Interviewer: What surface does this minibinder cover on its target, a bacterial thioesterase?

The target sequence is: MRIEIPEYKKWVHEMRFKVRWGDMDAMGHVNNAMYFRYLETARIDWMVEAGMAPTPGGQGPVIVNAFCNFHQQLAYPDEVLLKMYVSDPGRTTFETWGTMERISEPGVICAAGGGTVIWVDFPRQKAIELPGWVREMVGAGTSPG

The starting binder is: GNVYAVFDTLEDLLEEVRKGLSKDSAEELVKELRDIFKQFKRSKAYQNHVIFIFFIDNKEVTITFERDPKTGKIKPILEIFPIPNPYSFLRRQ

Backbone model:
């Protein structure tokens, strides 16, 4: 898997949020697990907006891996812009990516991560081909940035 | 039932992965981790640390690579948690 945000990707979503006091651990910084929750929230929000929300007994997206690189710590109080991207549609998979920056310091990346999405038939617990409308939405030839 | 361990080398971590997973799943993940570690060693953008989470064999496998800023030495860290449903990650959280 690639561990750097790719040059060719499609910007599909963004999420602006305030760091909550409860997001911090005893060391006074956002717990590393919370970065994965921020990434998940943005991914789910996009998927719901795009009509991809999984349904019980049907088919839908599942994440099979995730990663996050930590460049600068976040703490309460602060406000964050998370930008979300997709790339690399395969037969059953596509890649998701996210960057986090403080509203007060645009362009300074605090953390960056991603995860691989696989399309699943839930009753059969089996990977299946991306629906054509999903493949079109995540695109093959996307512009930089 | 959790596994948590810090290792001196990637190869020591990989041996623990082989013990914790089925043969086919372990070989798949070991191949992936070698590729990822090679990328991390060469990448200046990941100088502090990176966390990877894999959902495989009804387990959550977390690998952390931390680089010592003074020596450049990488300490791999492994955690393994059993999970009841591998396709529930999107619904968790």

Designer: It covers an exposed strand edge, pairing with target residues V64 to F70. A binder helix meets the target's N-terminus, and the binder's tail reaches nearby hydrophobic patches. Every structure and binding verdict here is predicted from a modelled interface, not measured.

Interviewer: Is F54L with L90W harmful or helpful to the complex?

Designer: Harmful, by prediction. Strand residue 54 keeps target N65 but loses M1. In the tail, leucine nestles against target M47, P61, V62 and I63, whereas tryptophan, perhaps too bulky, finds no lasting contact.

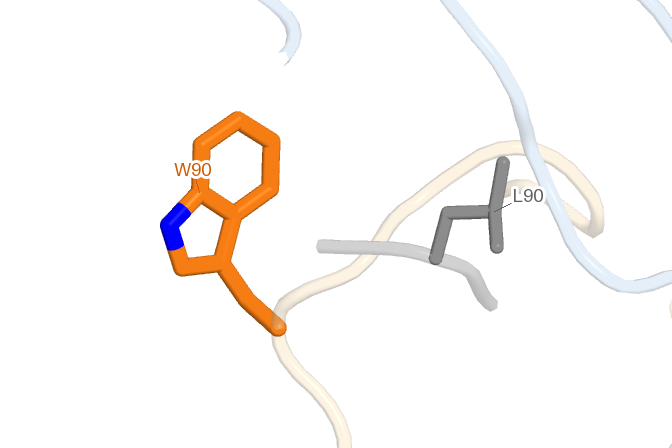
L90W, with the old binder overlaid on the new pose, appears with old side chain gray and new orange; target residues, otherwise blue, are too distant to draw. Each close-up shows one of several predicted models, with close polar atoms joined by dashes; the text follows the consensus of the predictions, so the two can differ.

Interviewer: Do Q39I and Y87F weaken or strengthen the grip?

Designer: They weaken the predicted grip. Helix residue 39 still touches target I3, but isoleucine cannot reproduce glutamine's hydrogen bonds to the M1 and I3 backbone. Tail residue 87 keeps target V120 and Q125.

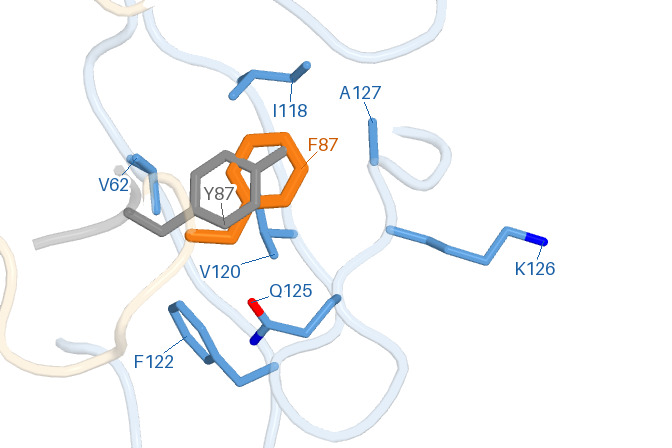
Y87F is shown with target V120, F122 and Q125.

Interviewer: Should Q39E, I53L and F54S bind worse than the parent sequence?

Designer: Yes, worse binding is expected. Binder E39 approaches target E4, possibly repelling it, and the small S54 gives up packing against M1 and N65. Strand residue L53 keeps target F36 and adds packing against A66.

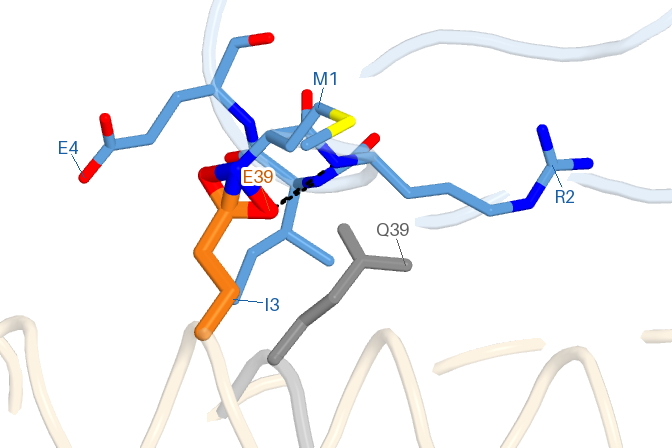
Q39E is shown with target M1 through E4.

Interviewer: Would swapping in Y46R and F55Y improve the binder?

Designer: Yes, a predicted improvement, and this becomes the parent sequence. The contacts don't readily explain it: helix residue 46 loses target I3, E4 and N69, while strand residue 55 keeps I63 and V64. Binder F89 gains target P54, but does so in losing variants too.

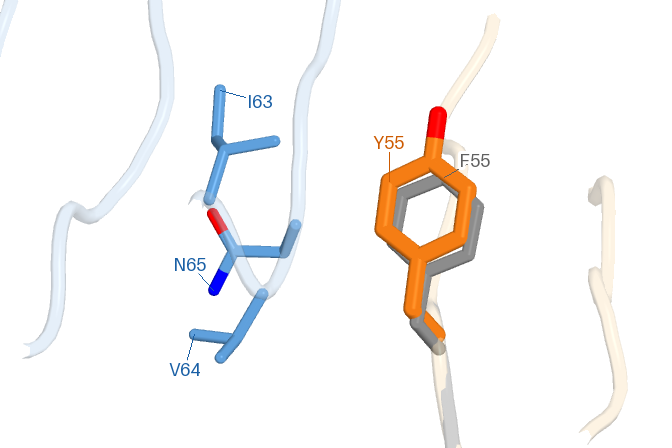
F55Y is shown with target I63, V64 and N65.

Interviewer: Do I36A and Q47Y help or harm?

Designer: Neither; the prediction is roughly neutral, so the parent sequence stays. Loop residue Y47 hydrogen-bonds to target E4 and lies against I3, N69 and H71. Shortening helix residue 36 sacrifices packing against target I3, perhaps offsetting that.

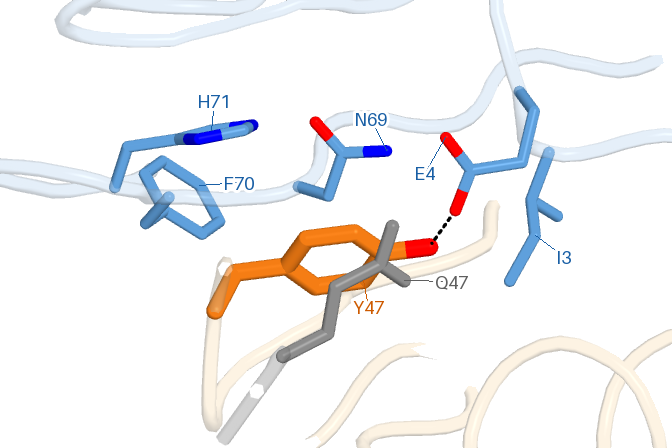
Q47Y is shown with target I3, E4, N69 and H71.

Interviewer: What do F52Y and Y87Q do to the grip?

Designer: They greatly weaken it in the model. Strand residue 52 keeps its packing and adds a hydrogen bond to the target's R2 backbone. Binder Q87 lets go of target V120 and Q125, suggesting that the ring matters, though neither replacement is isolated.

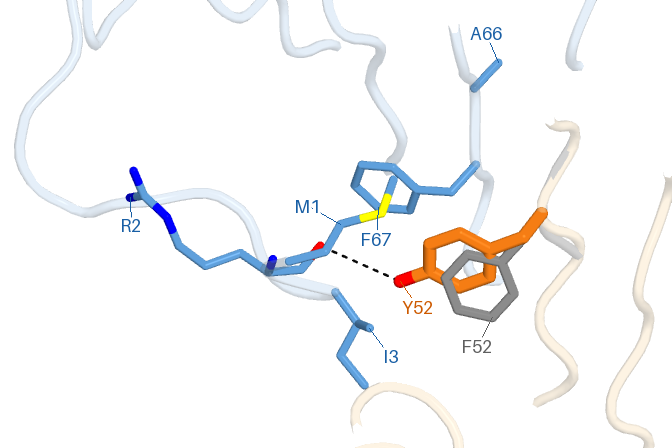
F52Y is shown with target M1, R2, I3 and F67.

Interviewer: Should the Q39L, F40Y variant bind worse?

Designer: Yes, it is predicted to. Binder residue 39 again forfeits its hydrogen bonds to the target backbone, a plausible cause. Its helix neighbour 40 only grazes target I3 with either ring.

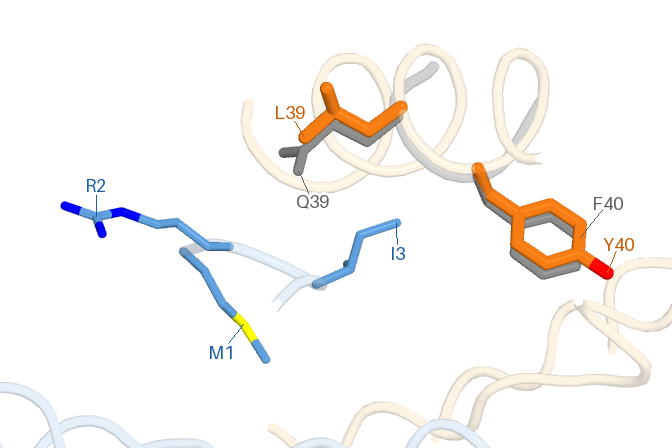
Q39L and F40Y are shown with target M1, R2 and I3.

Interviewer: Would adopting V50L and F89I be an improvement?

Designer: No, a computed setback. Strand residue L50 reaches target I3 as well as N69, but tail residue 89 trades target P54 and F122 for V62. A flat ring may suit that proline and phenylalanine better.

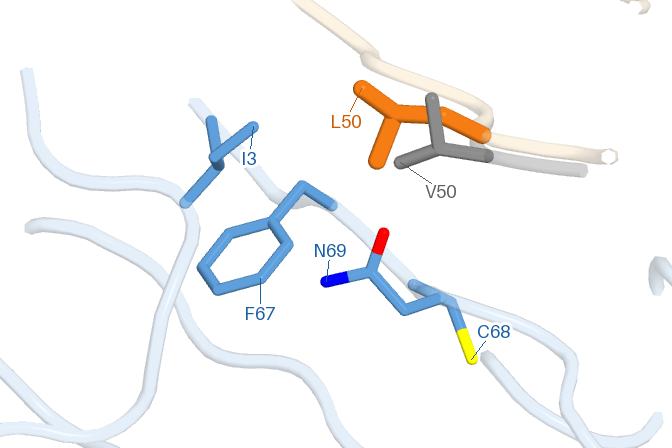
V50L is shown with target I3, F67 and N69.

Interviewer: Are Q47V and I51P helpful or harmful?

Designer: Very harmful, by prediction, and the binder cannot be placed reliably. Binder Q47 has little contact to lose, but I51 rests against target N32, F36 and F70 and pairs with C68. Proline lacks a backbone amide hydrogen, so it probably disrupts strand pairing.

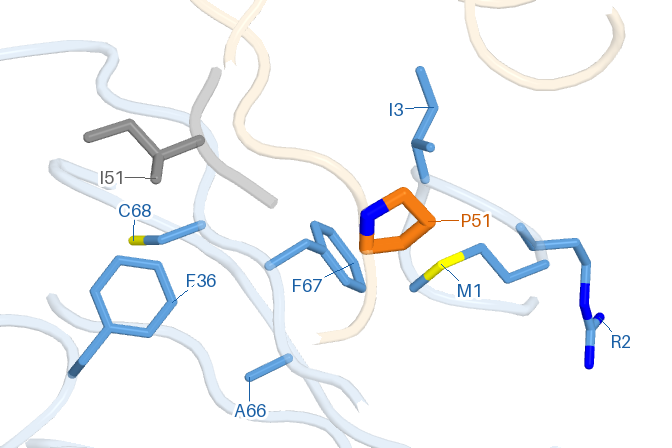
I51P, overlaid on the earlier pose, is shown with target F36, F67 and C68.

Interviewer: Do I51M and F52W tighten or loosen the hold?

Designer: They loosen the modelled hold sharply. Binder M51 keeps the pairing and target F36 but loses N32 and F70. Binder W52 spreads onto target N65 and A66, so broader contact need not mean a better fit.

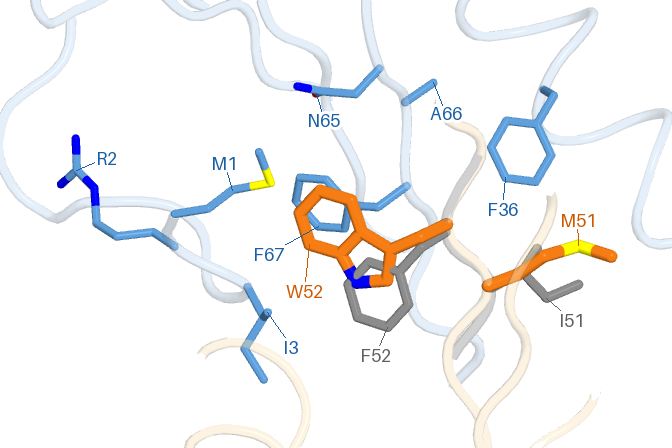
I51M and F52W are shown with target F36, N65, A66 and F67.

Interviewer: Should E32D, D35E and Q47Y bind worse than the parent sequence?

Designer: No, predicted binding is about the same, and they aren't kept. Binder Y47 gains target E4, N69 and H71, while the shorter helix residue D32 loses its hydrogen bond to M1. Binder residue 35 only brushes M1 either way.

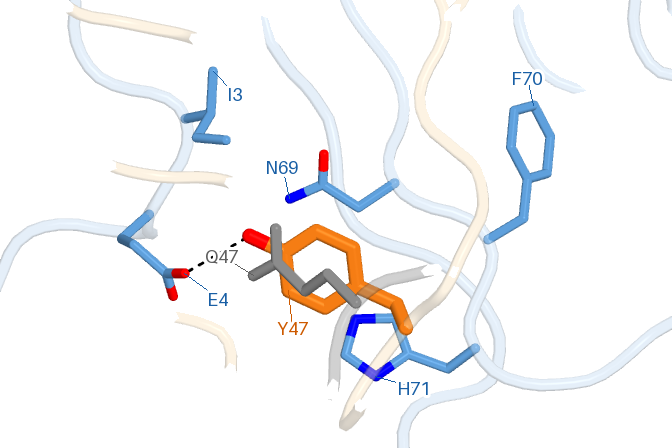
Q47Y is shown with target E4, N69 and H71.

Interviewer: Would switching to E32D, Q47Y and F52M improve things?

Designer: Yes, a predicted improvement, and all three enter the parent sequence. Binder D32 and Y47 behave much as before, M52 keeps target M1 but loses I3 and F67, and binder R46 gains a salt bridge to target E4. Comparison with the previous variant points to F52M, though D35E is also absent.

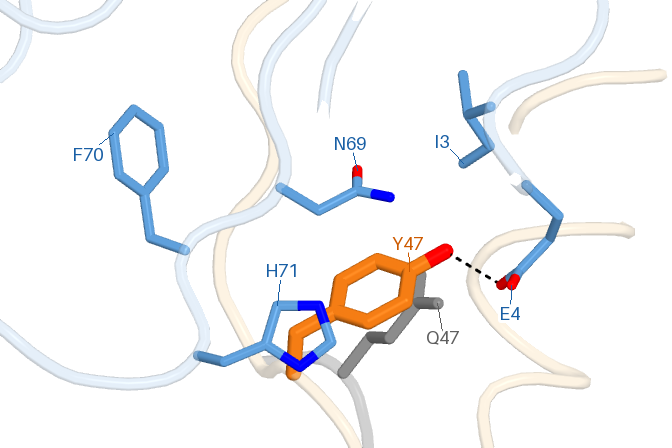
Q47Y is shown with target E4, N69, F70 and H71.

Interviewer: Do F40L, R91S and Q93R harm or help?

Designer: They harm the modelled complex. Binder L40 now packs against target I3; in the tail, S91 skims target V62 and R93 adds R43 and P54. However, binder Q39 loses its hold on the target's N-terminal backbone, which may outweigh those gains.

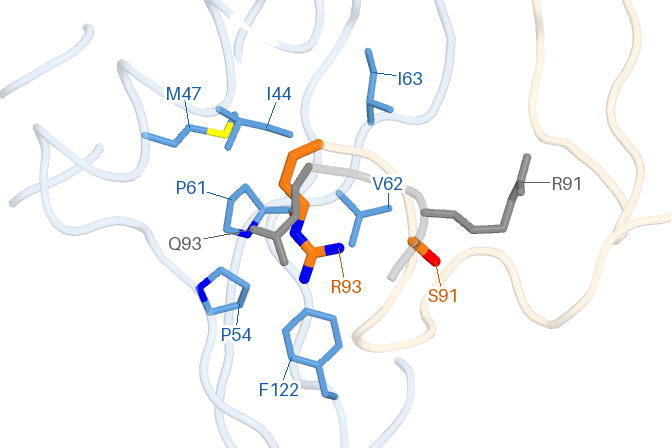
Q93R and R91S are shown with target I44, P54 and V62.

Interviewer: Is the grip stronger or weaker with Y47K, M52I and F54Y?

Designer: Weaker, by prediction. Target E4 loses both its hydrogen bond to binder residue 47 and its salt bridge to R46. Binder I52 keeps target M1, while Y54 slips away from M1 and N65. Either site could be responsible.

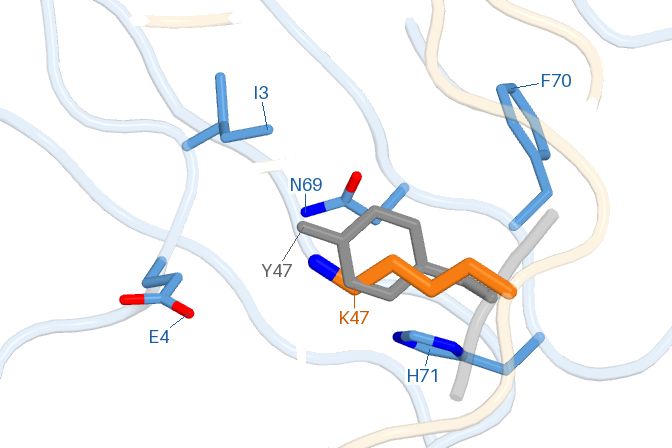
Y47K is shown with target E4, N69 and H71.

Interviewer: Should V50T with P76F bind worse?

Designer: No, it is expected to bind better, and becomes the parent sequence. Where valine makes only glancing contact, the similarly sized threonine hydrogen-bonds to target N69 and the C68 backbone. Its hydroxyl plausibly helps. Binder residue 76, on another strand, has no stable target contact before or after, but could act indirectly.

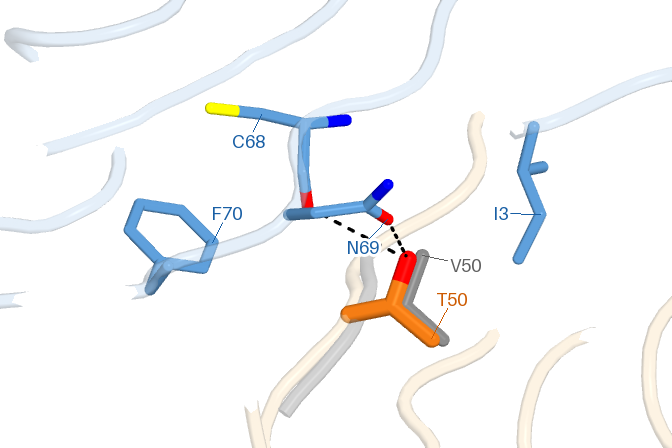
V50T is shown with target C68 and N69.

Interviewer: Would taking R42P and I51R be a step forward?

Designer: No, a predicted setback. Binder R51 loses target N32 and brings charge against the hydrophobic F36 and F70, while binder T50 loses its bond to C68. Binder residue 42 stays off the interface, though proline could distort its helix.

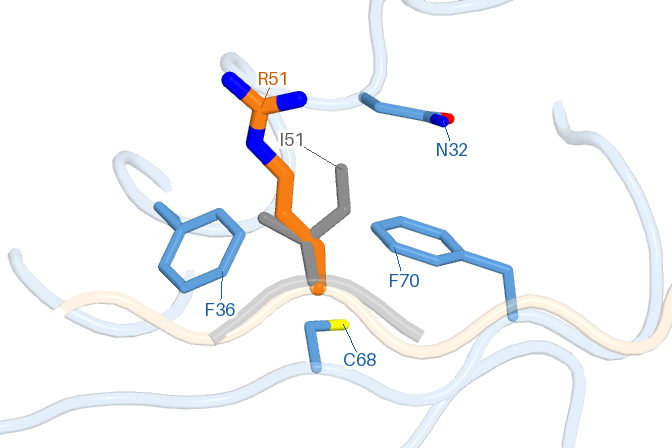
I51R is shown with target N32, F36, C68 and F70.

Interviewer: Are I36V and F89V harmful or helpful?

Designer: Neither; they are computed to be roughly neutral and aren't kept. Binder V36 retains target M1 and I3, and V89 retains F122 while losing P56. The smaller side chains seem to preserve enough packing.

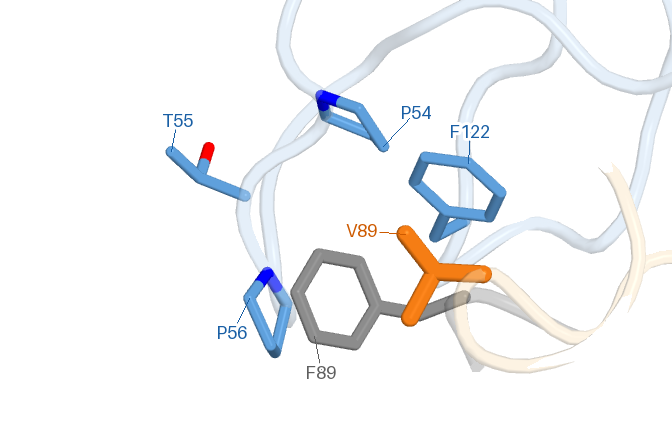
F89V is shown with target P54, P56 and F122.

Interviewer: Which design is best overall?

Designer: The one carrying E32D, Y46R, Q47Y, V50T, F52M, F55Y and P76F. It is predicted to bind far better than the start, with a confidently modelled interface.

Its sequence is: GNVYAVFDTLEDLLEEVRKGLSKDSAEELVKDLRDIFKQFKRSKARYNHTIMIFYIDNKEVTITFERDPKTGKIKFILEIFPIPNPYSFLRRQ

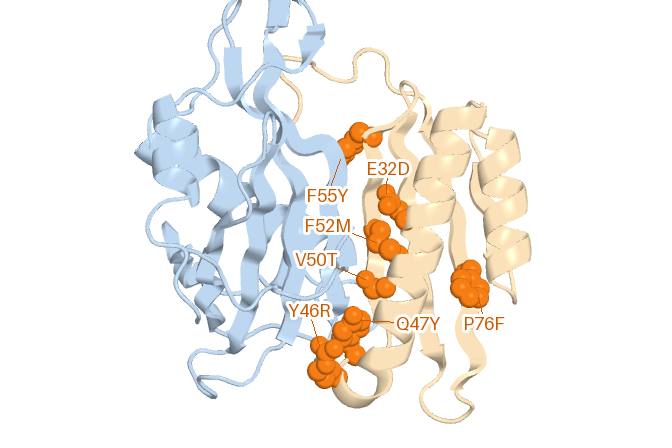
The final complex shows the target in pale blue, the binder in pale orange and the changed side chains as orange spheres.

Interviewer: What does this target want from a binder?

Designer: The predictions favor a strand paired through binder positions 49, 51, 53 and 55, with isoleucine at 51 against target F36 and F70, a small hydroxyl-bearing residue at 50, methionine at 52, and rings at 54 and 55. Beside it, they favor glutamine at 39 for the target's N-terminal backbone, arginine at 46 near target E4, and tyrosine at 47 against N69 and H71. In the tail, they favor a ring at 87 against target V120, and a hydrophobic residue at 89 that reaches F122.

They disfavor proline, methionine or arginine at binder position 51, hydrophobic or acidic residues at 39, larger rings at 52, and tryptophan at 90. Because the replacements come in groups, each preference remains an inference.